User: The target is a C-type lectin domain-containing protein from Pancrustacea.

Target sequence: MNLEEVNPQLRGGRVGKHYGKTTTSSPDRDSNLDLPVLGSLVQYETSALTNYATEANWYRAAQYCRYHGMHLASIGSQEENDKLEKHIRDFGLGHEHFWTSGTDQASEGTFFWMSTGRPLTFTNWNTGEPNNFVYENGEEEHCLELWNRDGKGLKWNDTPCSFETFFVCEVQ

Starting minibinder: DLEALLEEFARGGVAQLYDPATPDGPLRAQVGRLSPDRVVILLPDDPDAPLTPAQREQHVRDAVALAQEIVRRAR

Predicted complex (target, then binder):
């Protein structure tokens, strides 16, 4: 185990929005998003996003995977969940959050794997999830992330799709 | 070397991509088996040695090429 595996700050970007701060230092001429989001998202669309590393909101993560001929991962069994957990832990990111293609944005309370269009048939939610927590700004949780919350393994959480975190692309 | 990476993956379900010129250098990407015909790609992020956009794009393309070949052979 190296220092990066036990200290998320050595993996740098996980100070949350650290990389977003870098891109906000030069808001530019191409801000065209309809959302109430700083122009930094426009500045991240391709080169800037890849330059930051592997953290993005759910929409940018999905775009990134597709741009490279992949898609956000889906998980169909405990065996697949365990294998993905092992890859993530061996890579030194076992304490991080990871986007998957799971979302209930089309129908609240009913999650699908957006990348495949199939409903969830296997689930591995953290205890009490999905809870669709509503944040102070009114934002709801519609996107499925992986997170080892309780030290009991990599399980699932619903989280606002606007949050920036790591993500898993798969090829099939 | 693609065939060496394919053998590595076949043996352990994981392949780790390094720069051939600096094999002791930082990991460029990791490809891991999720199921018989599906693989995932993990990319390192080192804020102390950030990649240029061109470098990261190349690392992603190399990892995707390996992953696509793995999936193709699994069929």
């Amino acid at each position: 185990m190296n220092l990066e595996e036990v200290n998320p700050q050595l993996r740098g970007g996980r100070v949350g929005k650290h990389y977003g701060k870098t891109t906000t230092s030069s808001p530019d001429r191409d801000s065209n998003l309809d959302l109430p989001v700083l122009g930094s998202l426009v500045q991240y669309e391709t080169s800037a996003l890849t330059n930051y590393a592997t953290e993005a909101n759910w929409y940018r993560a999905a775009q990134y995977c597709r741009y490279h001929g992949m898609h956000l991962a889906s998980i169909g069994s405990q065996e697949e969940n365990d294998k993905l957990e092992k890859h993530i832990r061996d890579f030194g990111l076992g304490h991080e959050h990871f986007w998957t293609s799971g979302t209930d944005q089309a129908s609240e309370g009913t999650f699908f794997w957006m990348s495949t269009g199939r409903p969830l048939t296997f689930t591995n939610w953290n205890t009490g999830e999905p809870n669709n927590f509503v944040y102070e700004n009114g934002e709801e949780e519609h996107c499925l992330e992986l997170w080892n919350r309780d030290g009991k393994g990599l399980k699932w959480n619903d989280t606002p799709c606007s949050f920036e975190t790591f993500f898993v692309c798969e090829v099939q | 070397d693609l065939e060496a990476l394919l053998e590595e993956f076949a043996r352990g379900g994981v392949a780790q991509l390094y720069d051939p010129a600096t094999p002791d250098g930082p990991l460029r990407a990791q490809v891991g088996r999720l199921s018989p015909d599906r693989v995932v790609i993990l990319l390192p992020d080192d804020p102390d040695a950030p990649l240029t956009p061109a470098q990261r794009e190349q690392h992603v393309r190399d990892a995707v090429a390996l992953a696509q070949e793995i999936v193709r052979r699994a069929r």

All structures and binding outcomes here are predictions, with no experimental measurements behind them.

Is the binder change Q30L bad news for predicted binding?

Model: No, good news: predicted binding rises. Q30, on the binder's second strand, touches target F91, while leucine reaches both F91 and H87. A nonpolar side chain probably suits these rings better. The pose also shifts, and binder V40, R56 and V71 lose contact with target L84, T50 and Q172, respectively. This design becomes the template.

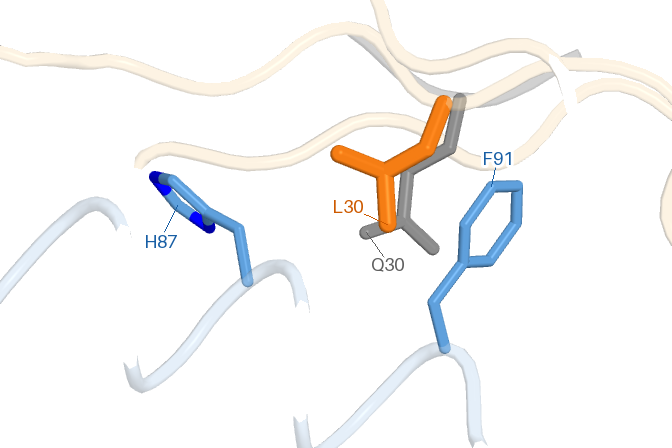
Q30L beside target H87 and F91, with the old side chain gray, the new one orange and target residues blue. Each close-up shows one of several predicted models, with close polar atoms joined by dashes; only those that persist from model to model count as bonds in the text.

User: Is the S35R design predicted to be a poorer binder than the template?

Model: Yes, a far poorer one. S35, on the second strand, rests against target E80. Arginine might seem a natural partner for that acid, but the design has no reliable modelled pose. The site may lack room for so long a side chain.

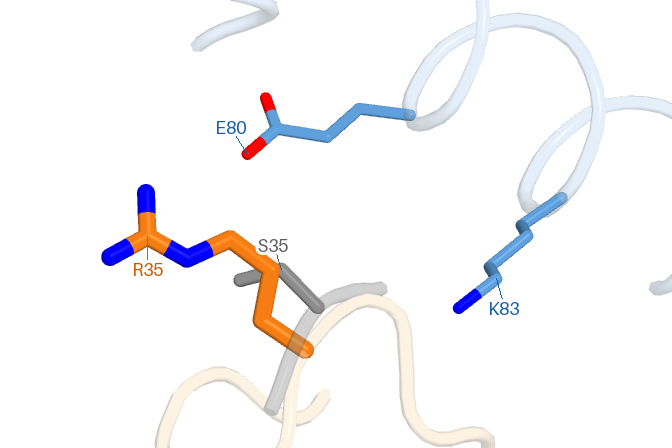
S35R laid onto the template's pose, near target E80 and K83.

User: Can you tell me whether P44K improves or worsens predicted binding?

Model: It improves it. P44, on the third strand, touches only target F91. Lysine keeps that contact, reaches target L93 and hydrogen-bonds to the F91 backbone, while binder V14 gains contact with target H87. Lysine's long carbon chain and terminal amine seem well matched to this spot. The template now carries Q30L+P44K.

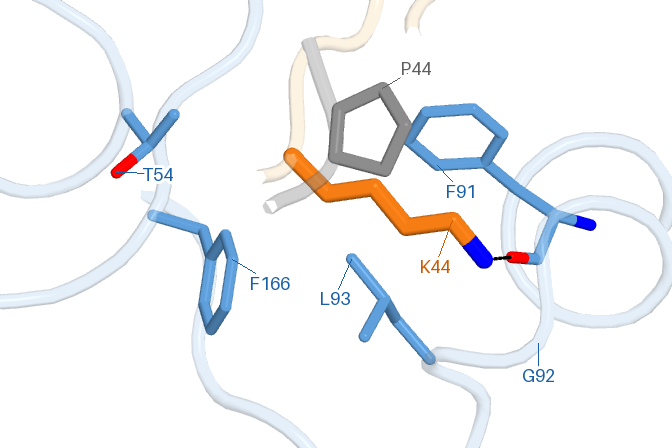
P44K with target F91, G92 and L93.

User: With K44A, is modelled binding tightened or loosened?

Model: Loosened, by the look of it. Alanine still touches target F91 but loses the hydrogen bond and the L93 contact. That suggests lysine's own side chain matters, beyond simply replacing proline.

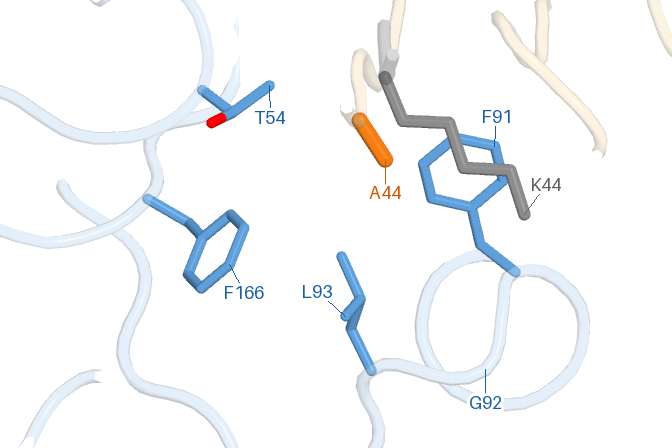
K44A with target F91, G92 and L93.

User: Any predicted binding penalty from D45Q?

Model: Yes, a penalty. D45, in the loop after the third strand, sits against target T54, whereas glutamine only grazes Y52 and T54. The shorter side chain may fit this spot better.

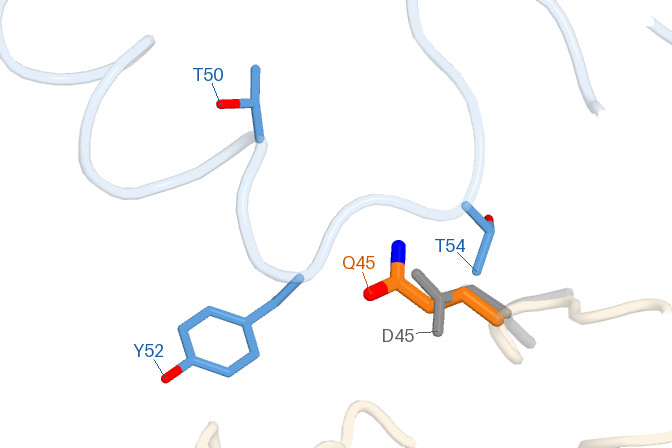
D45Q near target Y52 and T54.

User: Does L27I spell trouble for binding in the predictions?

Model: Yes, predicted binding suffers. Both leucine and isoleucine at this binder loop position lie against target F91, so the contacts don't explain the drop.

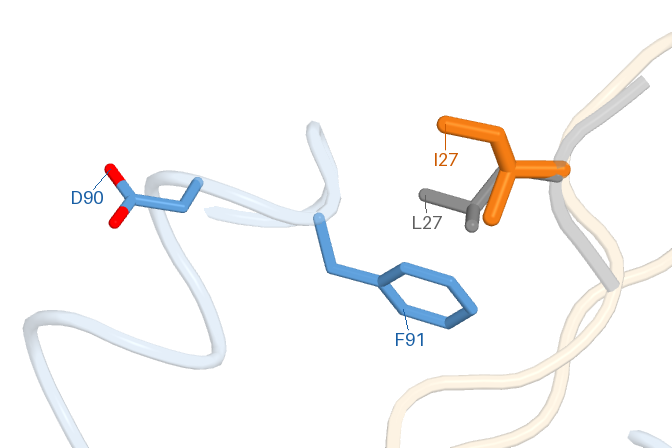
L27I beside target D90 and F91.

User: Is the L30E design expected to bind more poorly than the template?

Model: Yes, it is a poorer predicted binder. Glutamate keeps target F91 but loses H87. Binder V14 also loses H87, and binder L42 loses target F98. Like the original glutamine, glutamate is probably too polar to cover these rings as leucine does.

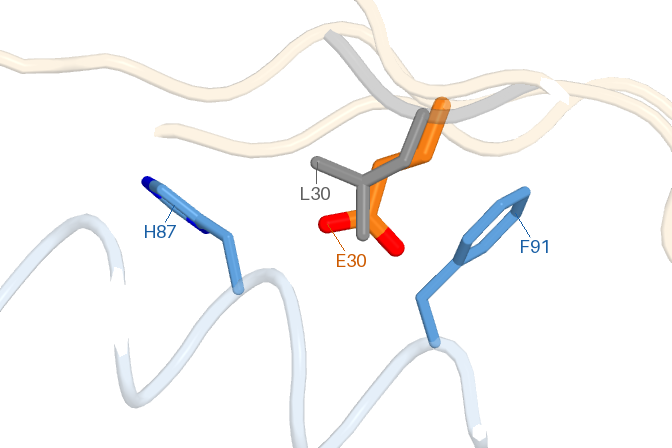
L30E beside target H87 and F91.

User: Does L42F improve or worsen modelled binding?

Model: It worsens it greatly. L42, on the third strand, nestles among target H87, I88, F91, F98 and V168. Phenylalanine keeps these and adds L84, but hydrogen bonds vanish elsewhere, from binder E57 to target H68 and from binder R75 to the target's Q172 backbone. The larger ring may overfill this mostly hydrophobic pocket and unsettle the wider interface.

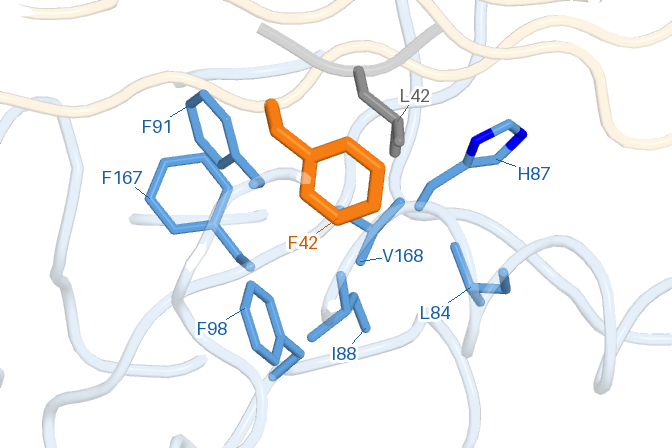
L42F among target L84, H87, I88, F91, F98 and V168.

User: Is predicted binding tighter or looser with D45E?

Model: Looser, it seems. Glutamate only brushes target A53 and T54, and the pose moves. Binder R28, L34 and I41 gain target F91, K83 and V171, respectively, while binder L27, L43 and E57 lose F91, Y64 and H68. Since glutamine also falls short, length probably matters here, and keeping the charge is not enough.

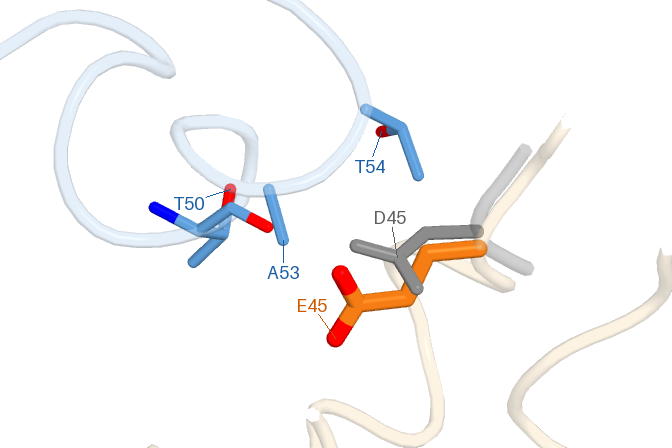
D45E near target A53 and T54.

User: Does R38Q carry a predicted binding penalty?

Model: Yes, it does. R38, on the third strand, forms salt bridges with target E80 and E170 and hydrogen-bonds to the side chain and backbone of S74. Glutamine keeps the bond to that backbone and hydrogen-bonds to E170, but cannot form salt bridges, the likely cost. Binder L34 gains target K83, and binder E57 loses its bond to H68.

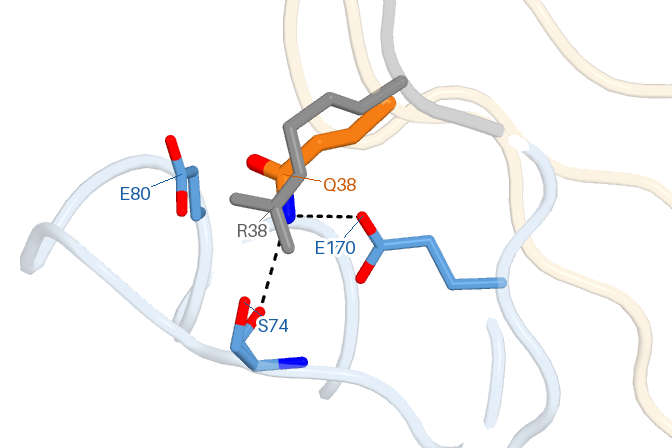
R38Q with target S74, E80 and E170, the template laid onto the new pose.

User: Is L42I bad news for modelled binding?

Model: Yes, it suffers badly. Isoleucine retains target I88, F91, F98 and V168 but misses H87. Binder Q16 and R28 gain target F91 as binder L27 loses it, binder R38 lies closer against E80, and the bond from binder E57 to H68 disappears. Isoleucine matches leucine in size, so its earlier branch point is the likely problem.

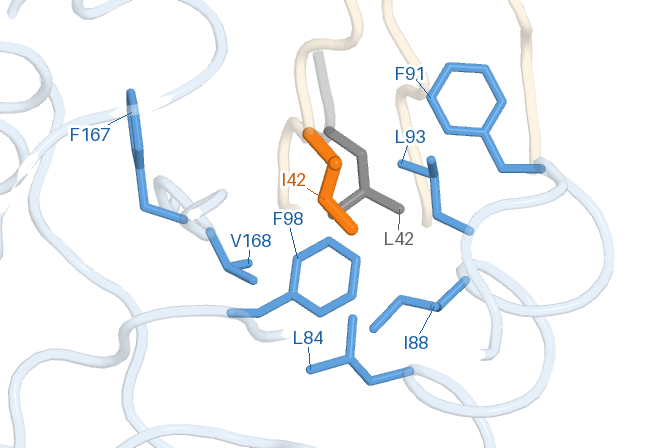
L42I among target I88, F91, F98 and V168.

User: Would the R38L design be a poorer predicted binder than the template?

Model: Yes, much poorer, with no dependable pose. Leucine's side chain can supply neither arginine's salt bridges to target E80 and E170 nor its hydrogen bonds to S74. Glutamine's milder loss suggests that polarity helps here and positive charge helps more.

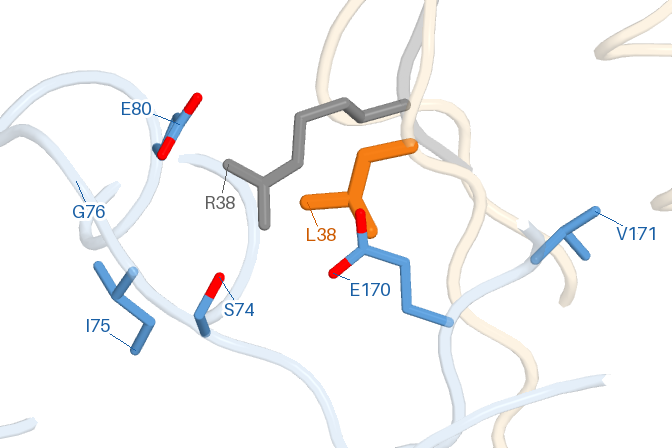
R38L laid onto the template's pose, near target S74, E80 and E170.

User: Can you tell me whether L42V helps or hurts predicted binding?

Model: It hurts it severely. Valine keeps target F91, F98 and V168 but loses H87 and I88. Binder Q16 and R28 again replace L27 against F91, and binder E57 and R75 lose their hydrogen bonds to the target. Valine probably underfills a pocket that seems selective for both size and shape.

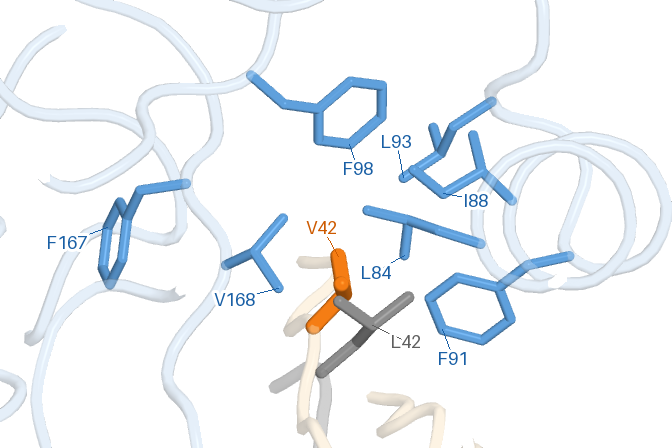
L42V among target I88, F91, F98 and V168.

User: Does K44E tighten or loosen modelled binding?

Model: It appears to loosen it greatly. Glutamate touches target F91 but loses L93 and the backbone hydrogen bond, while binder V14 and E57 lose target H87 and H68. Its carboxylate cannot donate a hydrogen bond to a backbone carbonyl and may be repelled by one, which could explain why it fares worse than alanine.

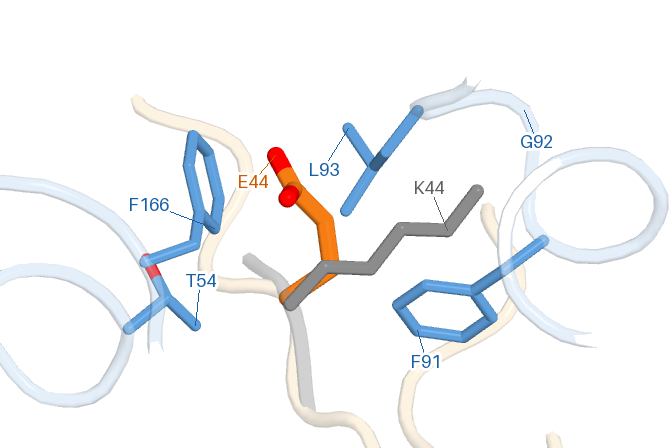
K44E with target F91, G92 and L93.

User: Any expected cost to binding from R33Q?

Model: None predicted, and no bonus either. This second-strand position hydrogen-bonds to target H87 through its own backbone, which glutamine does just as arginine does. The template keeps R33.

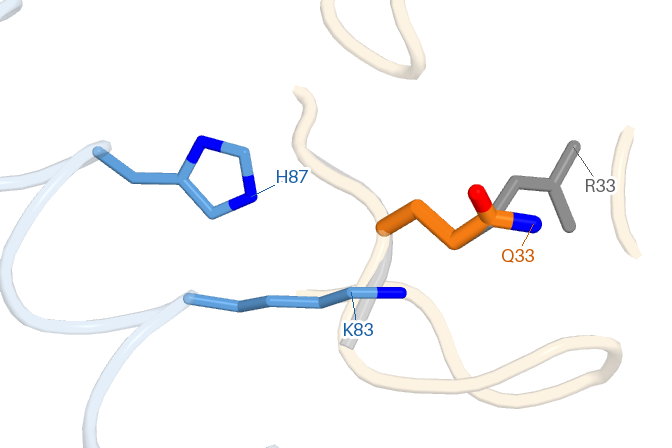
R33Q near target K83 and H87.

User: Is P53F bad news for predicted binding?

Model: No, it's neutral news. Neither proline nor phenylalanine at this position on the binder's second helix makes lasting contact with the target, so the added ring seems to have nothing to grip. The template keeps P53.

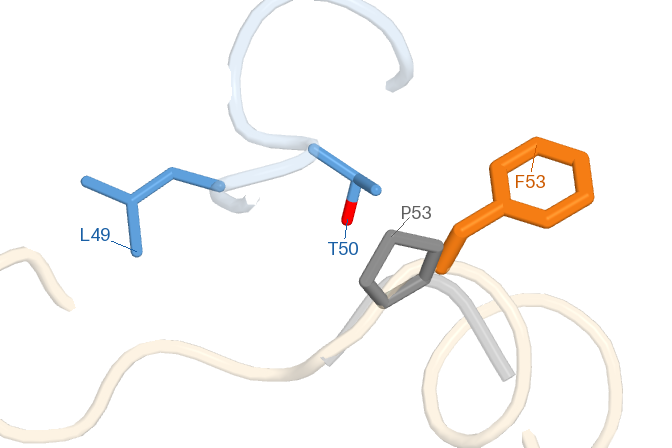
P53F with target L49 and T50.

User: Which design is best overall, and what does this target want from a binder?

Model: The best is Q30L+P44K, predicted to bind far better than the start, with a confidently modelled interface.

Final sequence: DLEALLEEFARGGVAQLYDPATPDGPLRALVGRLSPDRVVILLKDDPDAPLTPAQREQHVRDAVALAQEIVRRAR

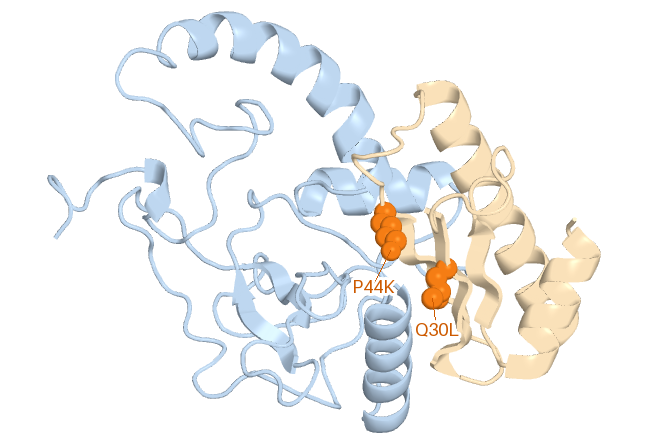
The whole final complex, with the target pale blue, the binder pale orange and the side chains changed from the start as orange spheres.

The predictions favor a binder strand that pairs with the target's backbone, here through binder V39 and I41 with target V171 and C169. Along that strand, they favor arginine at 38 for target S74, E80 and E170, and leucine at 42 for the pocket formed by H87, I88, F91, F98 and V168. At 44 they favor lysine, which reaches target L93 and hydrogen-bonds to the F91 backbone.

Around this core, they prefer leucine at binder positions 27 and 30 against target F91, serine at 35 and the short aspartate at 45. Binder V60, V64, A67 and V71 add nonpolar contacts with target Y64, H68, M70 and V171, though their importance is untested. Positions 33 and 53 tolerate the changes tried.

The predictions argue most strongly against arginine at 35, leucine at 38, a bulkier or beta-branched residue at 42 and an acid at 44. They also disfavor isoleucine at 27, polar side chains at 30, glutamine at 38, alanine or proline at 44 and longer side chains at 45.